The target is a rhodanese-like domain-containing protein from a Chitinophagales bacterium.

Target sequence: MNTMIPSITLHELKNLLEKDHEKVLLIDVRSKEEFETQHIPGAVNIPASELKELEQNSTERKTIVTICNHGGNRSQNAAQAFRDSGAKNSHYLEGGTAGWFDQETKVSSIH

Starting nanobody, numbered sequentially rather than by an antibody scheme: QVQLVESGGGLVQAGGSLRLSCAASGNSSTLAVMGWYRQTPGSQRELVATIVILRGKGAGNTNYVDSVKGRFTISGDNAKNTVYLQMSSLKPEDTAVYYCNLDAILSTTPKPSNYWGQGTQVTVSS

Here is the predicted structure of the unmutated complex.
Amino acid sequence: MNTMIPSITLHELKNLLEKDHEKVLLIDVRSKEEFETQHIPGAVNIPASELKELEQNSTERKTIVTICNHGGNRSQNAAQAFRDSGAKNSHYLEGGTAGWFDQETKVSSIH
Amino acid sequence: QVQLVESGGGLVQAGGSLRLSCAASGNSSTLAVMGWYRQTPGSQRELVATIVILRGKGAGNTNYVDSVKGRFTISGDNAKNTVYLQMSSLKPEDTAVYYCNLDAILSTTPKPSNYWGQGTQVTVSS
């Protein structure tokens, strides 16, 4: 069985947030300590270890976007865990927290 | 259907403390984010604090807006589906209507939805 874990780019995420931020949930799956140091505004923190035993046959209301430092294994595995629970509209963020703040810094300096 | 009942608002002197409560009834979500928002007339509702609620887990991770860090503490009693906002070192600029929110993200049944309380007034006098 070949499985590709769906991703979302930073550009796609910003577009979704501009259209309807109420339809997107940003889930930072890093440790509490990493989250408290710096995180994407609006994200909630659920460390990846807490996602191993999600209830099956669930339905989600929002596009779930999982976030780690650079879009690596923690966020990919978390997106898969949500999808396995039944939340079919779950994606990991390419570039992660680092990518977001690199682009945020560029946007902020324009002002 | 989920119902949110807020309590604990009122009038308090600057430097004082209040504890807000939000009891959620009818919530059966697998994953929810609960929190407190506040609003002054003429402004948009702003986030104050959130707490993650995973069914079957203890108190989840919290987040705060910078202006309340160190002064406000959100906590939860998952067995009662209740969250609290302990507000300390209150300032006149904390004066607002405080709203409880339950964002039911993931649920088996009923279908997940977003719920708001009616709000409770907090007034901090100088």

All structures here are modelled, and every effect on binding is a computed estimate that no experiment has tested.

Trial 1 makes Asp103Gly, Ile105Arg and Leu106Asp in the binder's CDR3. Asp103 forms salt bridges with target Arg61 and Lys62, Ile105 lies against target Leu25, Lys62 and Ile64, and Leu106 reaches target Phe82. Predicted binding is greatly reduced. The nanobody docks differently, with Gly103 making no lasting contact and Arg105 and Asp106 hydrogen-bonding to target His21 and His39, respectively. Charging two hydrophobic residues while removing the salt bridges probably undermines the original pose.

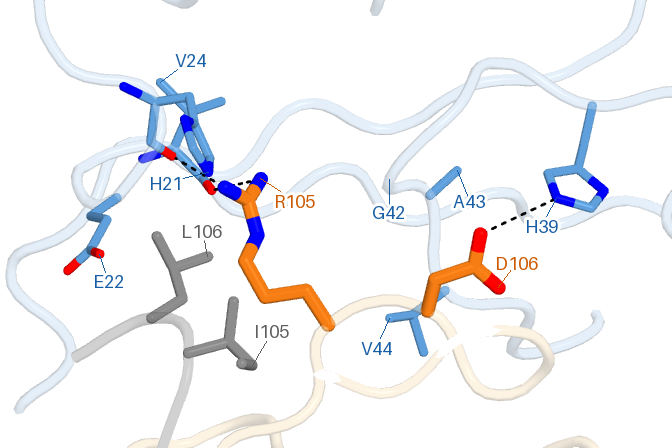
Ile105Arg and Leu106Asp near target His21, Val24 and His39, with the old binder overlaid on the new pose (old side chains gray, new orange, target residues blue). Only one of the repeated predictions is pictured each time, with dashes for its possible hydrogen bonds; only those that persist from model to model count as bonds in the text.

Trial 2 combines Leu54Ile in CDR2 with Ser107Ala and Lys111Val in CDR3. Binder Leu54 contacts target Glu50, Ser107 pairs its backbone with that of target Thr59, and Lys111 has no stable partner. The modelled interface improves, and this design becomes the incumbent. Ile54 and Ala107 keep their predecessors' contacts, while Val111 grazes target Arg61. Removing a positive charge near that arginine may help, although no substitution is tested alone.

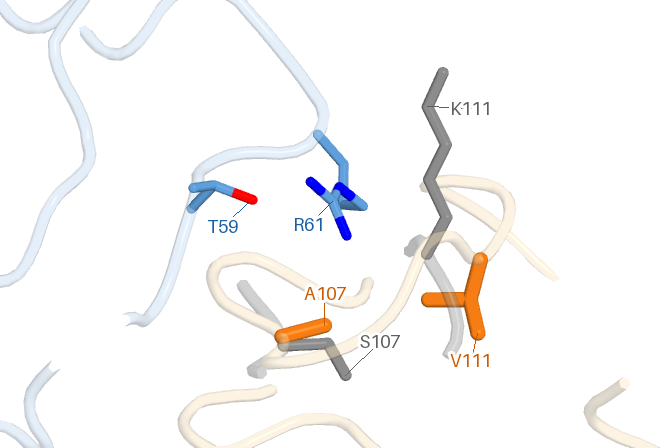
Ser107Ala and Lys111Val beside target Thr59 and Arg61.

Trial 3 introduces Leu31Trp in CDR1 and Pro112Glu and Asn114Ser in CDR3. Leu31 rests on target Phe82, Pro112 brushes target Arg61, and Asn114 lacks a consistent contact. By the model, the variant is far less likely to bind. The pose shifts, placing Trp31 against target Ile46, Glu50 and Leu54, while Glu112 and Ser114 hardly engage the target. Losing the proline may loosen the loop.

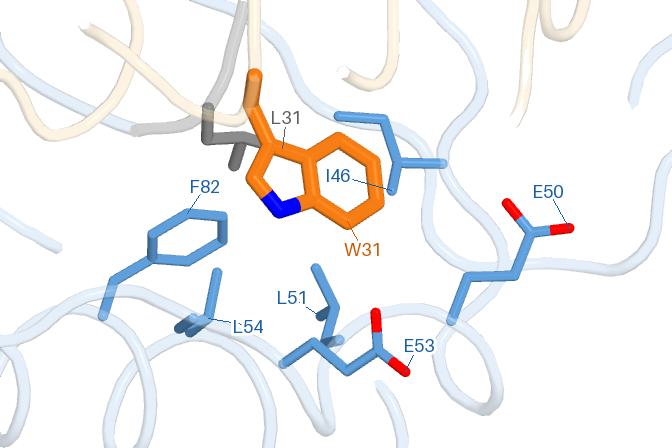
Leu31Trp among target Ile46, Glu50, Leu54 and Phe82.

Trial 4 joins Leu31Trp to Ser29Phe in CDR1 and Ala104Pro in CDR3. Leu31 contacts target Phe82, Ser29 has no regular partner, and Ala104 just reaches target Arg61. Predicted affinity is lower. Trp31 meets target Ile46, Leu51 and Leu54, but Phe29 and Pro104 add no contact. Hydrogen bonds from binder Thr30, Lys57 and Asn61 disappear, which may outweigh the new packing.

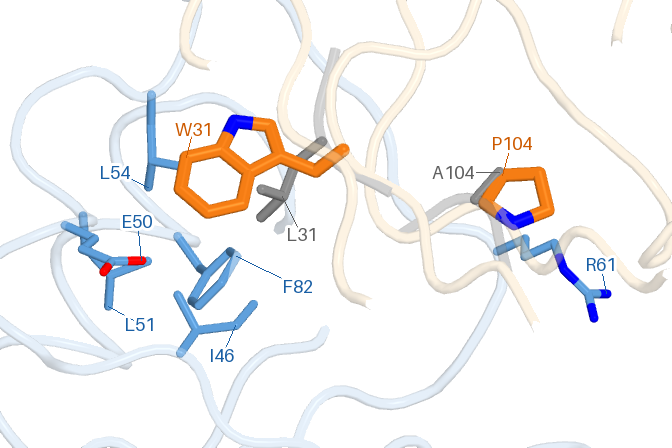
Leu31Trp and Ala104Pro with target Ile46, Leu51, Leu54 and Arg61.

Trial 5 tests Leu31Trp and Asn114Ser with Gly58Phe in CDR2. Of the old residues, only Leu31 has a steady partner, target Phe82. The set is predicted to be helpful and is carried forward. Trp31 lies on target Leu51 and Leu54, Ser114 skims target Lys62, and Phe58 finds no lasting contact. Elsewhere, binder Arg55 gains a hydrogen bond to the backbone of target Glu50, and binder Asn63 one to target His39. The broad indole plausibly suits the leucines, but trials 3 and 4 show that it does not guarantee a gain.

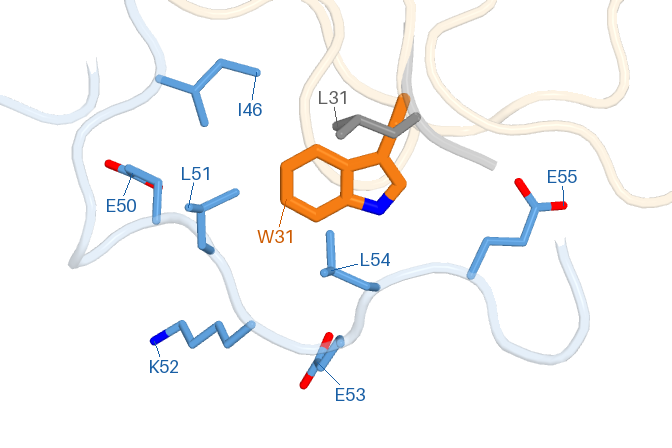
Leu31Trp next to target Leu51 and Leu54.

Trial 6 applies Trp31Leu, Ala107Gly and Val111Gly. Trp31 covers target Leu51 and Leu54, Ala107 and Val111 both touch target Arg61, and Ala107 also bonds to the backbone of target Thr59. The modelled interface deteriorates sharply. Leu31 turns to target Ile46 and Phe82, Gly107 switches its backbone bond to target Asn57, and Gly111 scarcely reaches the arginine. The glycines probably cost both packing and loop rigidity.

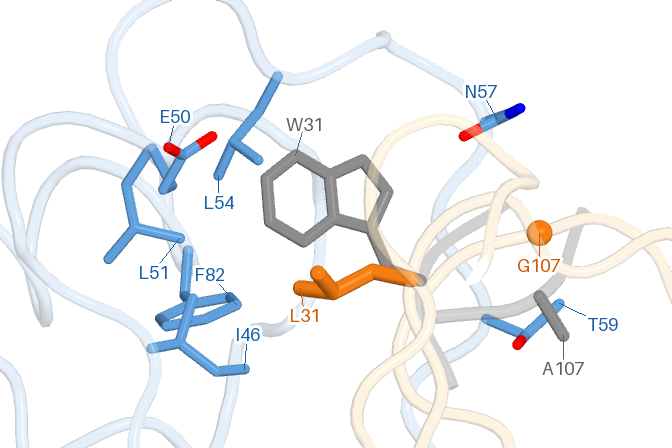
Trp31Leu and Ala107Gly with target Ile46, Leu54, Asn57, Thr59 and Phe82.

Trial 7 makes the single CDR2 substitution Arg55Glu. Arg55 forms a salt bridge with target Glu50, hydrogen-bonds to its backbone and leans on target Glu53. Predicted binding is reduced. Glu55 retains only glancing contact with target Lys52 and Glu53. The likely reason is that a carboxylate cannot donate the hydrogen bond and is poorly matched to acidic neighbours.

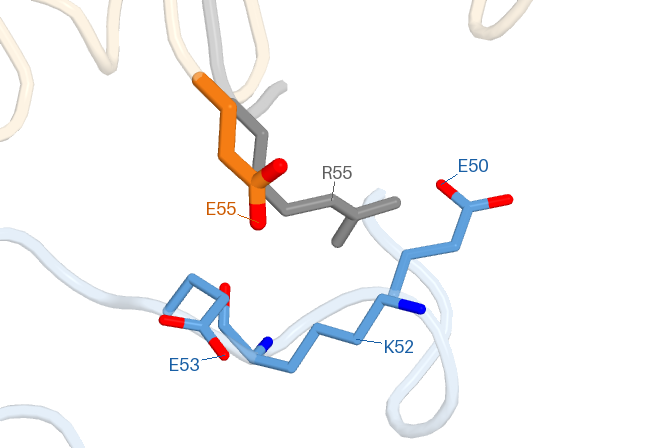
Arg55Glu near target Glu50, Lys52 and Glu53.

Trial 8 comprises Ile54Val, Leu106Phe and Val111Ala. Binder Ile54 touches target Ile46 and Glu50, Leu106 sits against target Leu54 and Phe82, and Val111 engages target Arg61. The combination is predicted to be harmful. Val54 and Ala111 nearly lose their partners, while Phe106 keeps target Phe82 but trades target Leu54 for Glu55, Ser58 and Ser85. The shortened side chains seem too small to maintain packing, and the ring may fit less well than leucine.

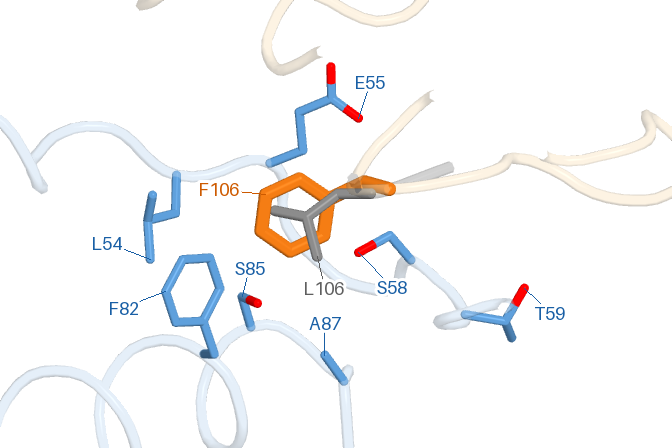
Leu106Phe among target Leu54, Glu55, Ser58, Phe82 and Ser85.

Trial 9 tests Leu106Arg alone, replacing the side chain that contacts target Leu54 and Phe82. The design is less likely to bind, by the model. Arg106 hydrogen-bonds to target Ser58, Ser85 and the backbone of Glu55, while binder Ala107, Val111 and Ser113 lose interactions with target Arg61. The polar bonds apparently do not repay the lost hydrophobic packing and the disturbance along the loop.

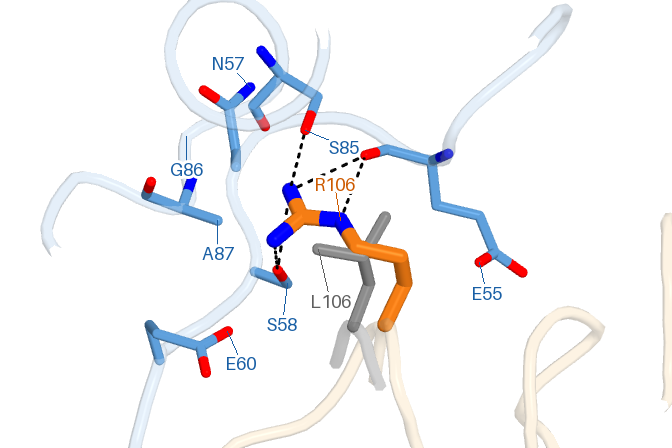
Leu106Arg with target Glu55, Ser58 and Ser85.

Trial 10 changes the same contact with target Leu54 and Phe82 through Leu106Tyr. Predicted affinity is lower than the incumbent's. Tyr106 lies instead along target Glu55, Ser58 and Ser85, hydrogen-bonding to the last, and binder Thr108 parts from target Glu55. This site appears to suit a compact aliphatic side chain better than a large ring with a polar tip.

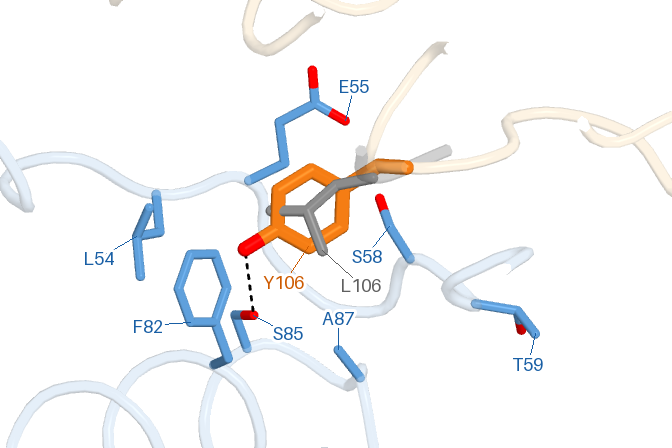
Leu106Tyr beside target Glu55, Ser58, Phe82 and Ser85.

Trial 11 makes Ala104Pro on its own, where the alanine has only marginal contact with target Arg61. Predicted binding is improved, and the variant becomes the incumbent. Pro104 now presses against that arginine, while binder Asp103 and Val52 gain packing with target Lys62 and Val44, respectively. Proline may hold CDR3 in a favorable shape. In trial 4, the other substitutions or the different background presumably masked this benefit.

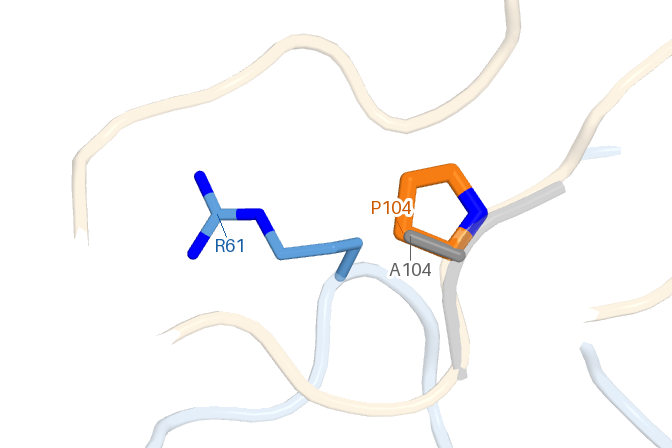
Ala104Pro next to target Arg61.

Trial 12 brings together Thr50Lys in CDR2 and Leu106Asn and Pro110Gly in CDR3. Thr50 and Pro110 lightly touch target Val44 and Arg61, respectively, and Leu106 contacts target Leu54, Ser58 and Phe82. Predicted affinity is much lower. Lys50 bonds to the backbone of target Gly42, Asn106 moves to target Glu55 and Asn57, and Gly110 has no stable partner. Losing both the hydrophobic anchor and a proline's stiffness probably outweighs the new polar contacts.

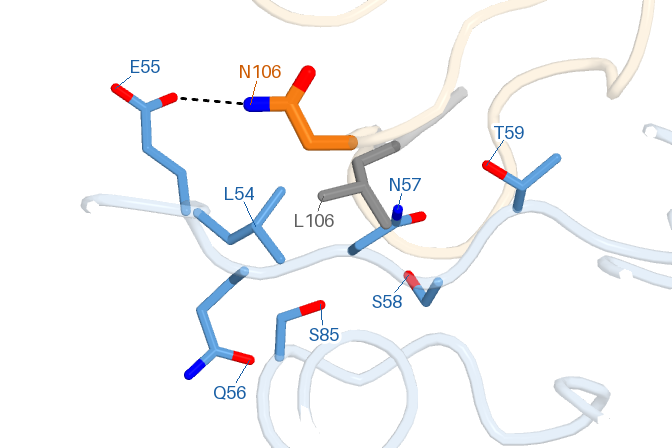
Leu106Asn with target Leu54, Glu55, Asn57 and Ser58.

Trial 13 introduces Trp31His, Thr108Arg and Ser114Tyr. Trp31 lies on target Leu51 and Leu54, Thr108 meets target Glu55 and Ser58, and Ser114 grazes target Lys62. The modelled interface deteriorates markedly. His31 leaves the leucines for target Ile46 and the backbone of Glu50, and Arg108 makes only faint contacts, although Tyr114 engages target Lys62 and Glu22. A smaller, more polar ring likely cannot replace the indole's hydrophobic coverage, but its share of the loss is unknown.

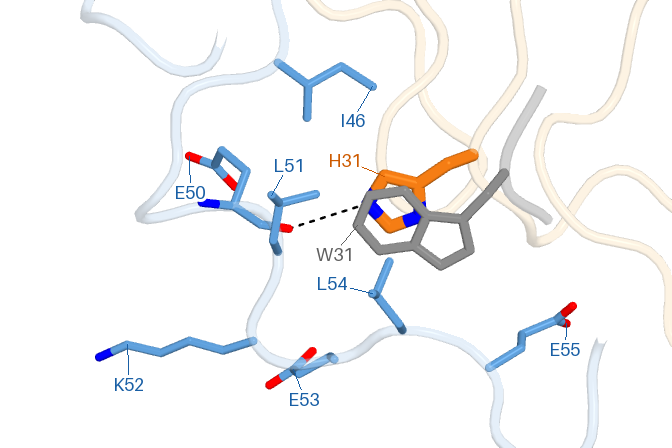
Trp31His among target Ile46, Glu50, Leu51 and Leu54.

Trial 14 combines Thr30Met, Ile54Met and Leu106Tyr. Thr30 in CDR1 hydrogen-bonds to target Glu55, Ile54 touches target Glu50, and Leu106 contacts target Leu54, Ser58 and Phe82. Together they are predicted to be very harmful. Met30 still touches its partner but without the hydrogen bond, Met54 adds target Ile46, and Tyr106 this time keeps the leucine's partners. Binder Gly60, Pro104 and Ser113 each lose an interaction, yet the contacts do not readily explain so large a drop.

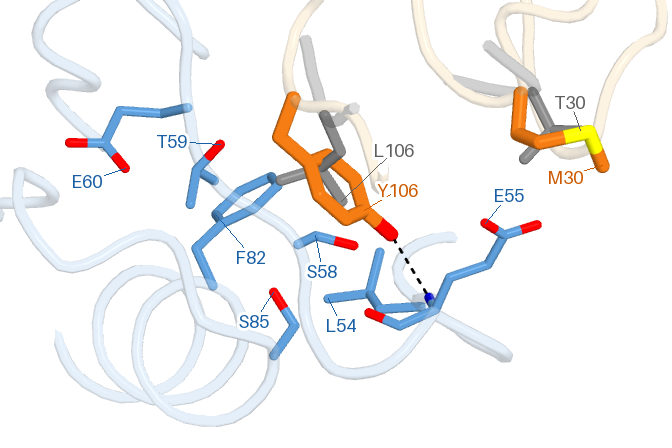
Leu106Tyr and Thr30Met with target Leu54, Glu55, Ser58 and Phe82.

Trial 15 makes Ile54Tyr, Ile105Val and Ser114Met. Ile54 contacts target Glu50, Ile105 rests on target Leu25 and Phe82, and Ser114 brushes target Lys62. By the model, this design is much less likely to bind. Val105 keeps both partners, Met114 reaches target Glu22, and Tyr54 moves to target Lys52 and Glu53. Binder Arg55 loses its bonds to the target backbone and Trp31 loses target Leu54, suggesting that the bulky tyrosine displaces its neighbours.

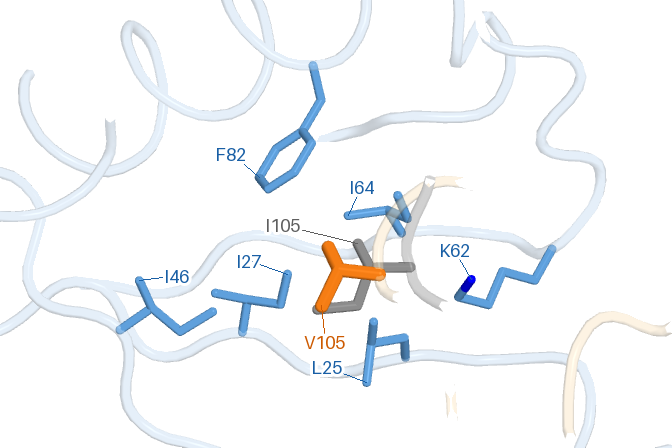
Ile105Val among target Leu25, Ile27, Ile64 and Phe82.

Trial 16 applies Leu106Arg, Thr108Glu and Ser114Asn. Leu106 sits against target Leu54, Ser58 and Phe82, Thr108 adjoins target Glu55 and Ser58, and Ser114 skims target Lys62. Predicted binding is severely reduced. Arg106 turns toward target Asn57, Ser85 and Ala87, Glu108 lies close to target Glu55, and Asn114 stays peripheral. Repulsion between the glutamates may compound the penalty that arginine alone carries in trial 9.

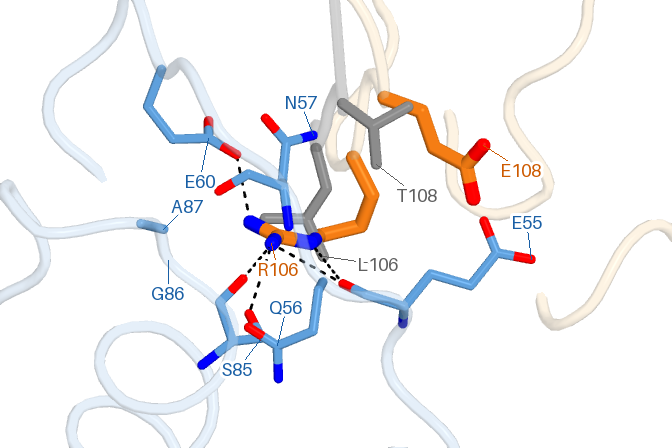
Leu106Arg and Thr108Glu near target Glu55, Asn57, Ser85 and Ala87.

Trial 17 tests Asp103Ser, Pro112Ile and Ser114Lys. Asp103 forms a salt bridge with target Lys62, while Pro112 and Ser114 only just reach target Arg61 and Lys62, respectively. The modelled interface deteriorates. Ile112 gains packing with target Lys23, Arg61 and Lys62, but Ser103 and Lys114 make little contact. The added packing probably fails to make up for removing an acid beside this basic patch.

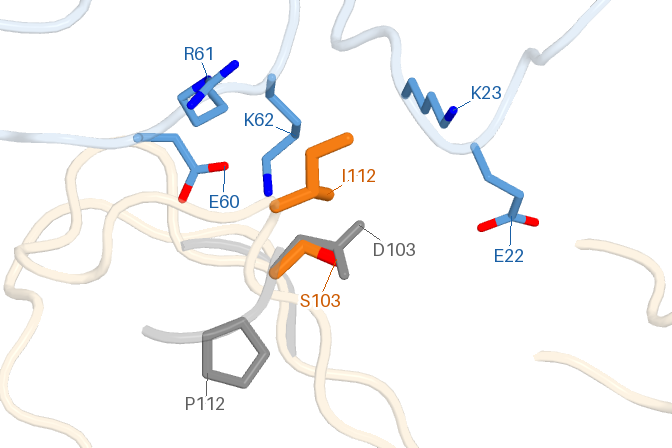
Pro112Ile and Asp103Ser near target Lys23, Arg61 and Lys62, with the old binder overlaid on the new pose.

Trial 18 comprises Ile105Met, Leu106Lys and Pro112Asp. Ile105 and Leu106 share target Phe82 and extend to target Leu25 and Leu54, respectively, while Pro112 grazes target Arg61. Predicted affinity is far lower. Met105 contacts target Leu25 and Ile46, Lys106 finds no firm partner, and Asp112 forms a salt bridge with target Arg61. Neither 105 nor 106 now holds the target's phenylalanine, a loss the new ion pair apparently cannot offset.

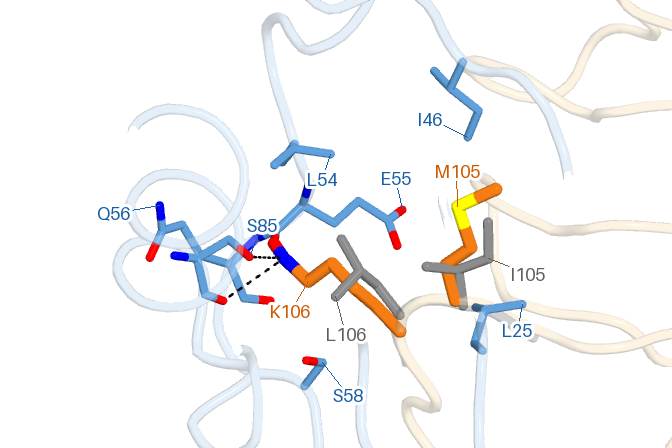
Ile105Met and Leu106Lys with target Leu25, Ile46, Leu54 and Ser58.

Trial 19 introduces Asp103Glu, Ile105Tyr and Ser113Gly. Asp103 pairs with target Lys62, Ile105 contacts target Leu25 and Phe82, and Ser113 lies along target Arg61 and Lys62. The set is predicted to be strongly harmful. The pose shifts, Glu103 forms no salt bridge despite its charge, Tyr105 retains only target Leu25, and Gly113 disengages. Side-chain length and shape seem to matter here as well as charge.

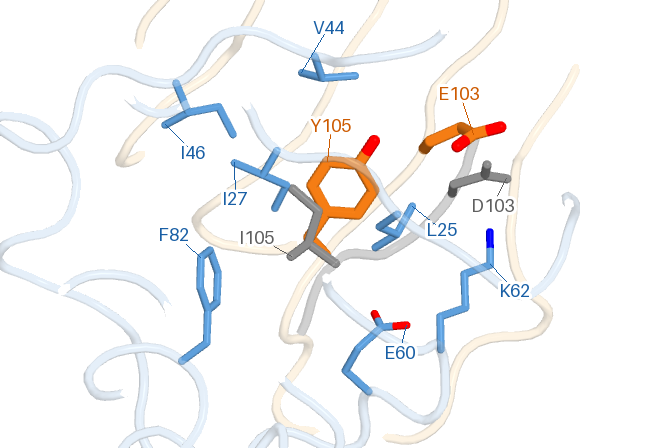
Ile105Tyr and Asp103Glu among target Leu25, Lys62 and Phe82.

The best design overall is the incumbent from trial 11, which carries Leu31Trp, Leu54Ile, Gly58Phe, Ala104Pro, Ser107Ala, Lys111Val and Asn114Ser. Its predicted binding is greatly improved over the start, and its interface is modelled with confidence.

Final sequence: QVQLVESGGGLVQAGGSLRLSCAASGNSSTWAVMGWYRQTPGSQRELVATIVIIRGKFAGNTNYVDSVKGRFTISGDNAKNTVYLQMSSLKPEDTAVYYCNLDPILATTPVPSSYWGQGTQVTVSS

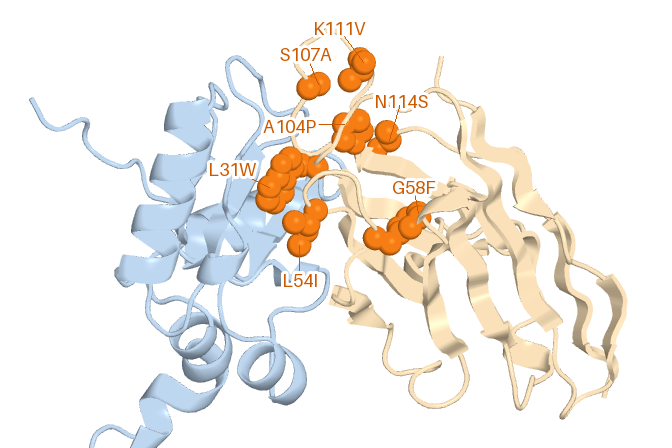
The whole final complex, with the target pale blue, the binder pale orange and side chains that differ from the start as orange spheres.

The predictions favor a binder that covers this target's hydrophobic residues with closely fitting side chains. In CDR3, that means branched aliphatic residues: Ile105 on target Leu25 and Phe82, and Leu106 on target Leu54 and Phe82. They also favor Trp31 over target Leu51 and Leu54, and Ile54 beside target Glu50, although the evidence for positions 31, 54 and 105 comes only from combined substitutions. Binder Val33, Val52, Asn61 and Asn63 add contacts but are never varied.

Around this core, the predictions favor complementary charges and a firm loop: Arg55 near target Glu50 and Glu53, the short acid Asp103 at target Lys62, and Pro104, Ala107 and Val111 against target Arg61. Single substitutions directly support Arg55, Pro104 and Leu106. The predictions disfavor charged, polar or aromatic residues at binder position 106 and an acid at 55, and, less certainly, an acid at 108, bulky rings at 54 or 105, and new glycines in CDR3. Extra hydrogen bonds or salt bridges are not expected to help when they cost the hydrophobic packing.